# Designing a nanobody against sporulation initiation phosphotransferase F

The target is the bacterial protein sporulation initiation phosphotransferase F, and the binder is a nanobody of 115 residues. All structures and binding outcomes here are computer predictions, not measurements.

Target sequence: MRGKNQAVLVVDDCQGILDTLETILGDDFQVMVALNATRAMKILSRVTPAMIFLDCMMPGFNGFQLLREIKQMSIESKIVVITASIFDEILEEIDWLGVDGLVQKPFDVSQIIDVTEKLMLQAS

Starting nanobody: QVQLVESGGGLVQAGGSLRLSCAASGFTDGDYYVAWYRQAPGKEREWVAAIFASGGSTKYADSVKGRFTISRDNAKNTVYLQMNSLKPEDTAVYYCYVLQLIKYWGQGTQVTVSA

A model of the two together, with the target as the first chain:
Amino acid sequence: MRGKNQAVLVVDDCQGILDTLETILGDDFQVMVALNATRAMKILSRVTPAMIFLDCMMPGFNGFQLLREIKQMSIESKIVVITASIFDEILEEIDWLGVDGLVQKPFDVSQIIDVTEKLMLQAS
Amino acid sequence: QVQLVESGGGLVQAGGSLRLSCAASGFTDGDYYVAWYRQAPGKEREWVAAIFASGGSTKYADSVKGRFTISRDNAKNTVYLQMNSLKPEDTAVYYCYVLQLIKYWGQGTQVTVSA
């Protein structure tokens, strides 16, 4: 599982988040990044990543719509939601079907490594 | 080790009440999403109610609004589902569901509401 055998997609409208996750995960994965849903869907039309990190709660960025579109694709990717606050949208959209993990901002490196290991990497 | 322990199920007559508990242990500090789901025989599992462990906001399925109340006790790391005015249609196995870093399911507790 180490090296560049598996891809990870990170979707967030904050370049700092994309850079951070690329740094944390880049030694173990081919990390692809998207600043918006349109770019994310273009990537997903070509590649099925092992894992998708997705912020659903950013102003001006409807991550819940993207999540529903991803679920309609019936892909095998593990989906981790990363968000600063999910109260408003979570309580309106409480069906977390297909969501495999949840990380709240601010997060530390250990949380990203832990969720990745629990869902993907069974390092021996 | 993360553990969820559900309790409080049983047999009750229509119009009665039950309180389900989901005691959680082994989670790190921070918020986590807690929900109750239920599954009647021959039906798909359906969402019932949800709360964040840190927050007061709650959400309910239309079929249980006004009858069920989800609440939490942070000192005990326990989430409750108070079920009032129970109907035979509420008969199901009730599951505690927690989402922090990854998702966790309880083993389920049977609720049976007789006419």

Numbering is sequential along each chain, not by an antibody scheme. In the starting complex, CDR1 places D31 against target Q104, and Y33 against target I90 and W96. Framework W47 meets target I94. In CDR2, F52 rests on target I86 and F87, and K59 on target L91.

CDR3 lies along a target strand. Its L99 contacts target W96, G101 and L102, while its L101 pairs backbone to backbone with target L102. Nanobody I102 reaches target K118 and L119, and nanobody K103 forms a salt bridge with target D100.

Each variant mutates the nanobody's parent sequence, meaning the best design so far, and is compared with it.

## 1. Y97R

Y97, in CDR3, grazes target W96 and V99. With arginine here, predicted binding goes down. The model finds no reliable pose, perhaps because a charged side chain is a poor neighbor for these nonpolar residues.

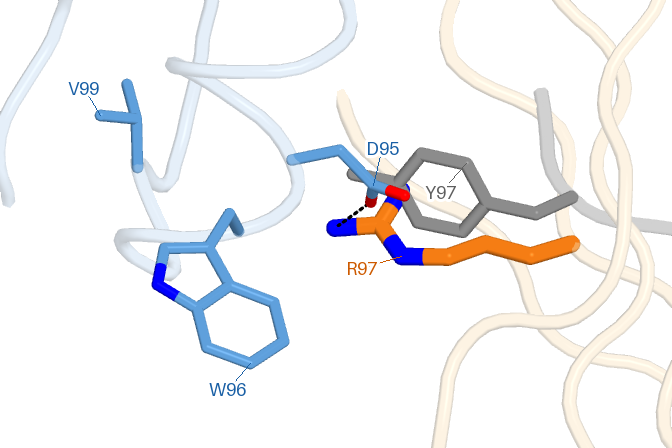
Y97R near target D95, W96 and V99, with the old side chain gray, the new one orange and target residues blue. In every panel, a dashed line is a polar contact in that particular model; the discussion ignores those that don't recur across predictions.

## 2. L99H

L99, in CDR3, sits against target W96, G101 and L102. The L99H variant is predicted to bind less tightly than the parent sequence. Its placement is uncertain, and a rigid, polar ring probably suits this hydrophobic patch less well than leucine.

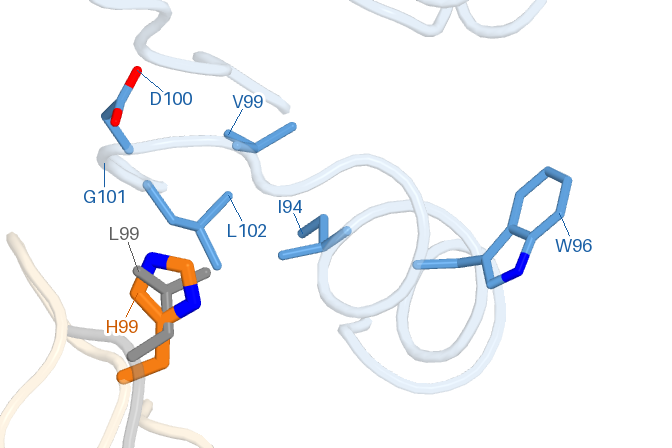
L99H with target W96, V99, G101 and L102.

## 3. T58W

T58, in CDR2, only brushes target L91. Modelled binding for T58W is essentially unchanged. Tryptophan just skims target D88 and L91, and nanobody K59 loses its contact with L91, so the extra bulk seems to find little to grip.

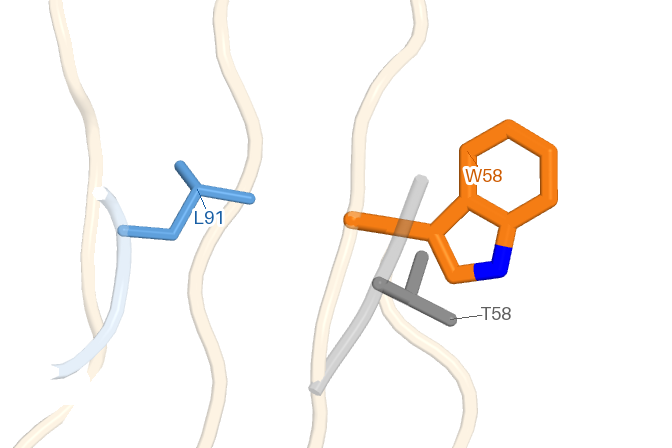
T58W beside target L91.

## 4. G55E

G55, in CDR2, has no lasting contact with the target. The computed effect of G55E on binding is unfavorable. No dependable pose emerges, and the contacts do not reveal why.

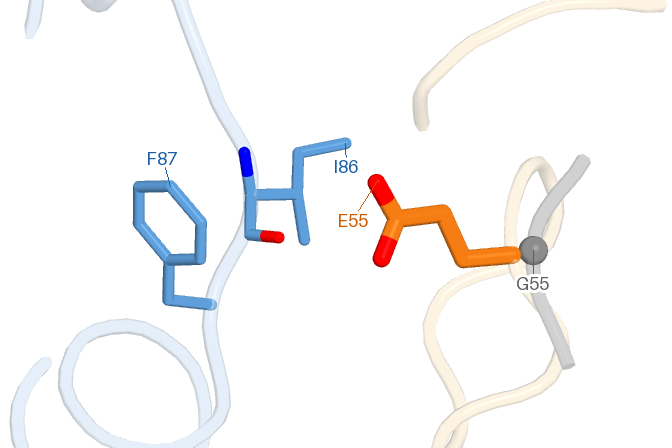
G55E near target I86 and F87.

## 5. S57L

S57, in CDR2, lightly touches target L91. With leucine, predicted binding stays about the same. The new side chain lies against target F87, D88 and L91, and nanobody Y97 settles onto target W96. More contact does not automatically make a better design.

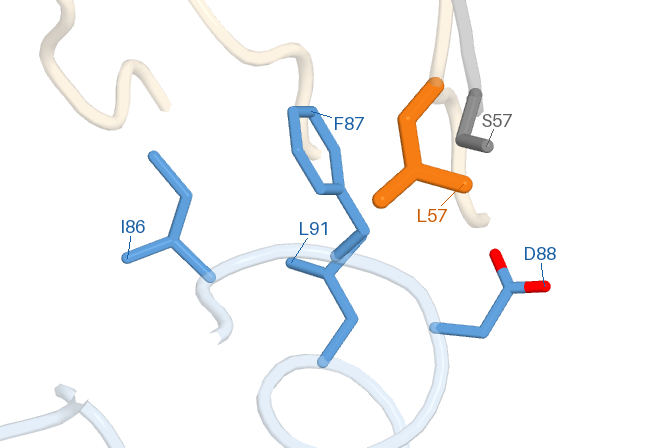
S57L with target I86, F87, D88 and L91.

## 6. G55R

The parent sequence still has G55, which makes no steady target contact. The G55R variant is expected to bind about as tightly as the parent. Arginine rests on target F87, nanobody S57 hydrogen bonds to target D88, and nanobody K103 packs against target D100. A long side chain can evidently fit here, but brings no clear benefit.

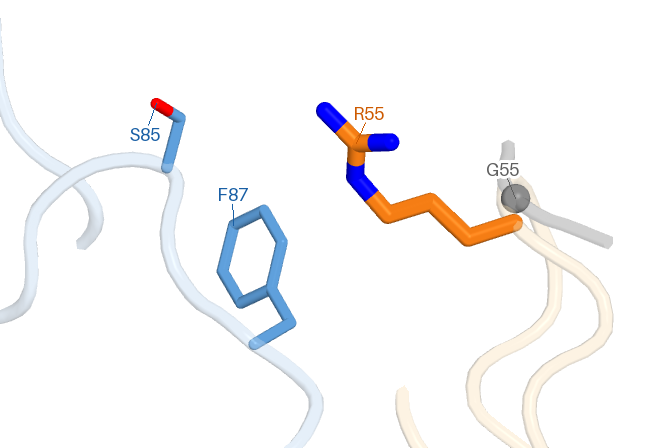
G55R near target S85 and F87.

## 7. S57Y

Tyrosine now replaces S57, which grazes target L91. Modelled binding is effectively unchanged. Y57 hydrogen bonds to target D88 and E92 and lies against D88 and L91. Nanobody D31 gains a backbone hydrogen bond to target Q104, and nanobody Y37 meets target L97. As with leucine, the new contacts may merely offset the water they displace.

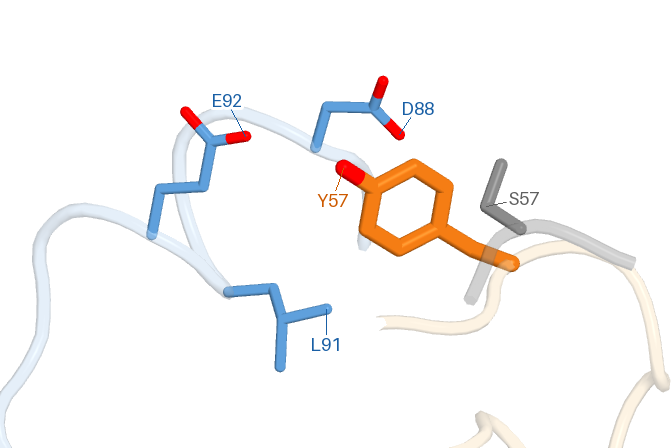
S57Y with target D88, L91 and E92.

## 8. L101G

L101, in CDR3, pairs its backbone with target L102 and lays its side chain on target D114 and V115. The predicted effect of glycine is unfavorable. No pose is convincing. Glycine both removes the side chain and loosens the backbone, and this variant cannot separate the two effects.

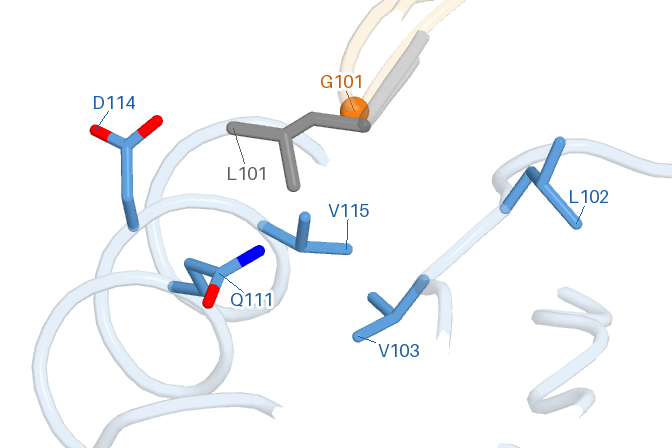
L101G with target L102, V103, D114 and V115.

## 9. L99Y

Tyrosine replaces the CDR3 leucine that contacts target W96, G101 and L102. Predicted binding drops sharply, and the model cannot place the nanobody reliably. Together with L99H, this suggests a snug site that suits a branched aliphatic side chain better than a ring.

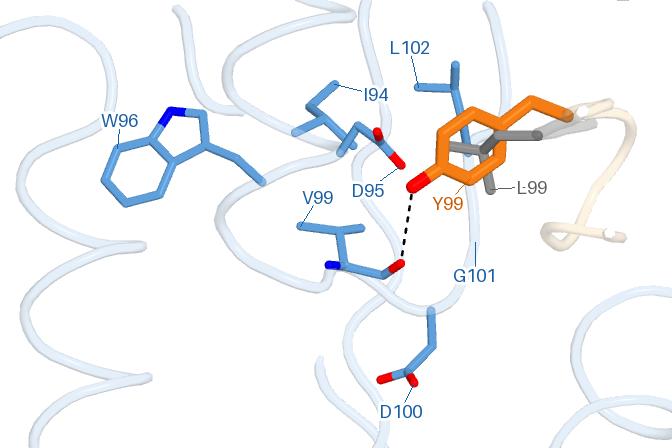
L99Y with target W96, V99, G101 and L102.

## 10. Y33A

Y33, in CDR1, rests on target I90 and W96. The Y33A variant is predicted to bind more tightly than the parent sequence, and becomes the new parent.

The pose shifts. Alanine keeps the contact with target W96, which now also meets nanobody A35 and A50, while nanobody Y37 reaches target L97. Nanobody F52 leaves target I86, and K59 leaves target L91. Removing the tyrosine ring probably opens a hollow in which the target's tryptophan can sit against several small side chains.

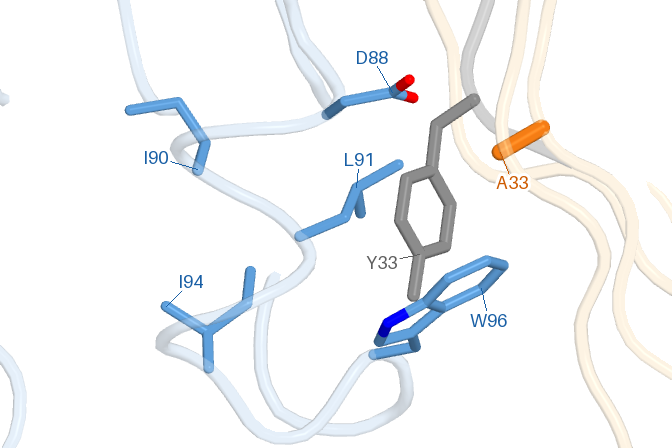
Y33A with target I90, L91, I94 and W96.

## 11. F52L

In the shifted pose, F52 of CDR2 spans target D88, L91, E92 and W96. Modelled binding for F52L is impaired.

Leucine contacts only target F87 and L91. Nanobody A50 loses target W96, A53 loses its backbone hydrogen bond to target D88, and Y97 loses target L97. New links from nanobody S57 to target D88, K59 to target E92, and the L101 backbone to target L102 do not compensate. The broad ring likely helps hold the arrangement around W96.

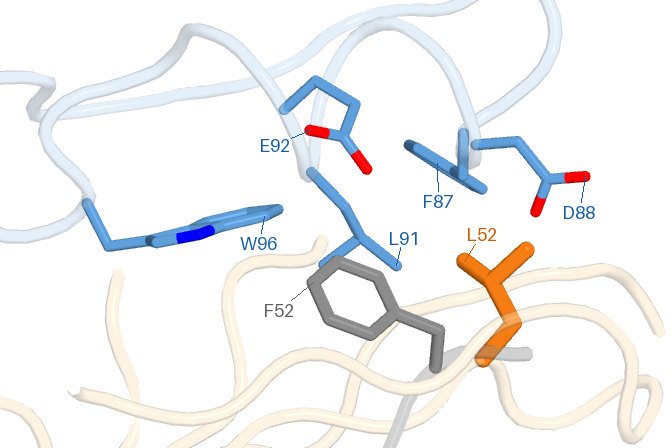
F52L with target F87, D88, L91, E92 and W96.

## 12. V34A

V34, in CDR1, makes only glancing contact with target W96. The computed effect of V34A on binding is strongly unfavorable, and no reliable pose remains. So light a contact hardly explains this. The position usually points into a nanobody's core, so valine may support the neighboring A33 and A35.

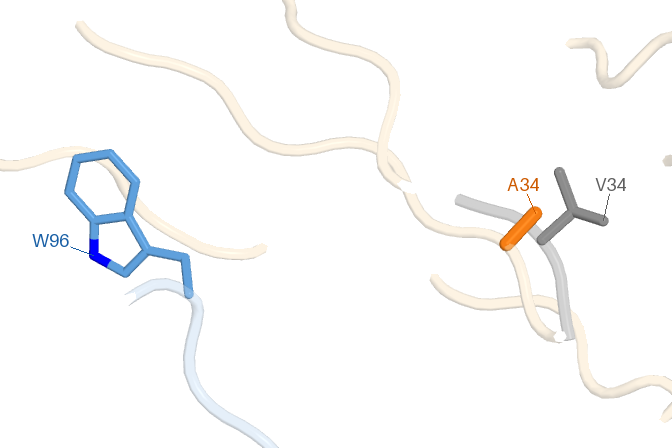
V34A near target W96.

## 13. D31Q

In the current parent, D31 of CDR1 has no steady target contact. With glutamine, predicted binding goes up, and the mutation is carried forward with Y33A. Q31 makes no steady contact either, so contacts do not explain the gain. Removing a negative charge near an acidic target is one possibility.

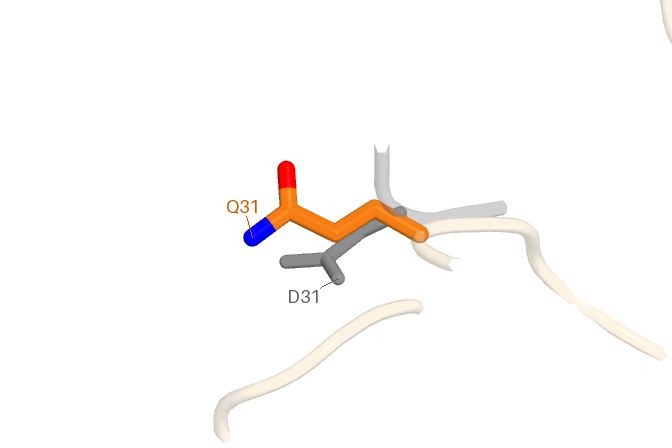
D31Q, with no target residue close enough to be drawn.

## 14. L101S

L101, in CDR3, currently lies against target D114 and V115. The L101S variant is expected to bind more tightly than the parent sequence, and replaces it.

Serine only brushes target D100, G101, L102 and V115, so leucine's bulk appears dispensable. Serine may relieve crowding while restraining the backbone more than glycine does, although L101G was made in an earlier parent.

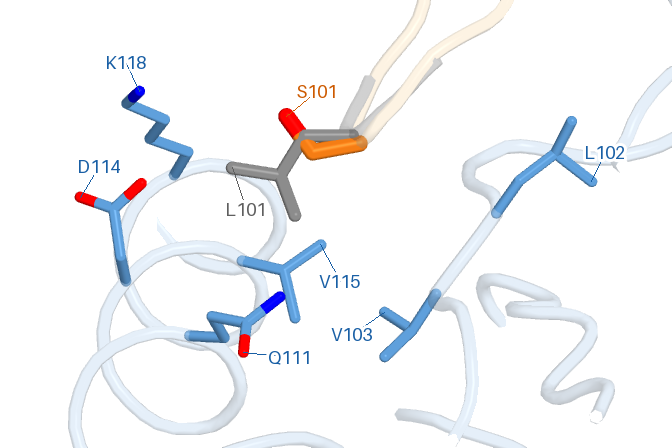
L101S with target L102, D114, V115 and K118.

## 15. G55Q

G55 remains without steady target contact. Modelled binding for G55Q is severely impaired.

Q55 lies against target D88 and forms a backbone hydrogen bond with it, but the pose shifts. Nanobody Y32 gains target I86, L91 and L102, while A33 and A35 lose target W96 and Y37 loses target L97. Losing that arrangement probably outweighs the gains. Since arginine was tolerated in the earlier parent, no simple size rule covers this position.

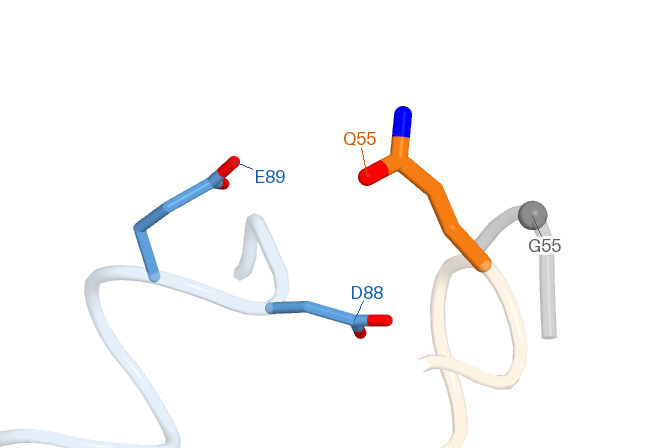
G55Q beside target D88 and E89.

## 16. I102Y

I102, in CDR3, leans on the target helix at K118 and L119. The predicted effect of tyrosine is strongly unfavorable. The model gives no trustworthy pose, possibly because the longer ring cannot fit against the helix.

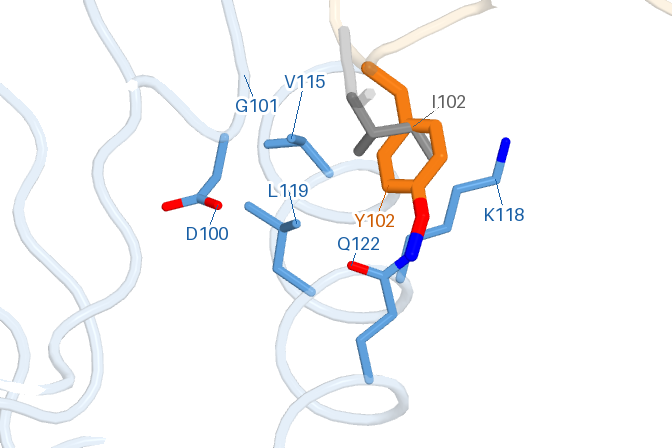
I102Y with target V115, K118, L119 and Q122.

## 17. K103W

K103, in CDR3, forms a salt bridge with target D100, hydrogen bonds to the backbone of target L97, and packs against both. With tryptophan, predicted binding falls steeply and the pose becomes uncertain. A bulky, neutral ring cannot form the salt bridge and probably crowds this loop.

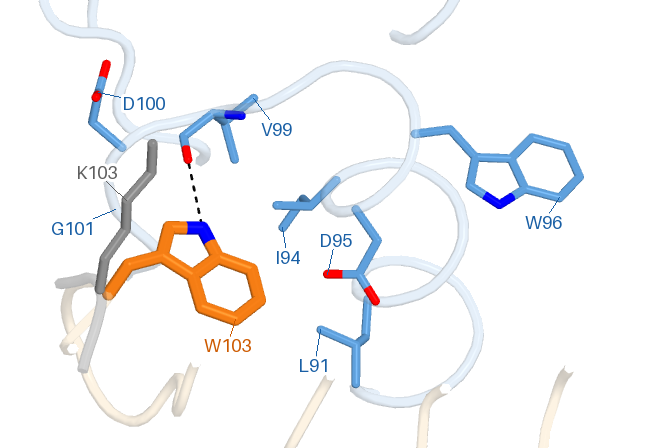
K103W with target W96, V99, D100 and G101.

## The final design

The best design carries D31Q/Y33A/L101S. It is predicted to bind far better than the start, with a confidently modelled interface.

Final nanobody: QVQLVESGGGLVQAGGSLRLSCAASGFTDGQYAVAWYRQAPGKEREWVAAIFASGGSTKYADSVKGRFTISRDNAKNTVYLQMNSLKPEDTAVYYCYVLQSIKYWGQGTQVTVSA

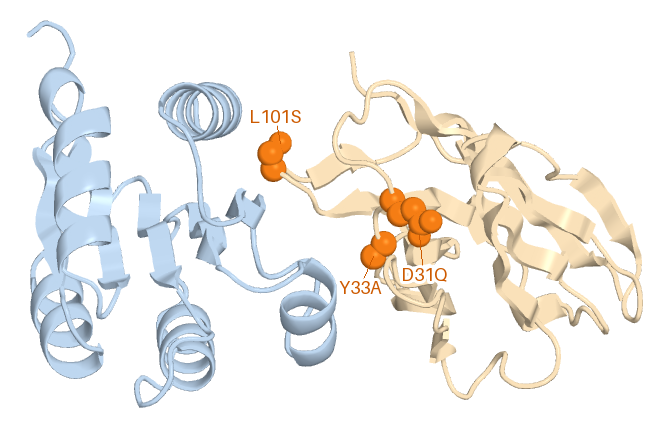
The final complex, with the target pale blue, the nanobody pale orange and side chains that differ from the start as orange spheres.

## What this target wants from a binder

The predictions favor an interface built around target W96, with small side chains at nanobody 33, 35 and 50, and F52, Y97 and L99 enclosing it. Nanobody Y37, Y97 and W105 cover target L97. Backbone hydrogen bonds join nanobody A53 and S54 to target D88, and nanobody Q100 to target L102.

In CDR3, the predictions favor aliphatic side chains at 99 and 102, serine at 101, and lysine at 103 facing target D100. Elsewhere, they favor glutamine over aspartate at 31, and retaining V34 and G55.

They disfavor the rings tried at nanobody 99, 102 and 103, arginine at 97, glycine at 101, leucine at 52, and glutamate or glutamine at 55. Extra bulk at 57 or 58 brings no predicted gain in the starting design. Making room for the target's tryptophan appears to matter more than adding contacts around the edge.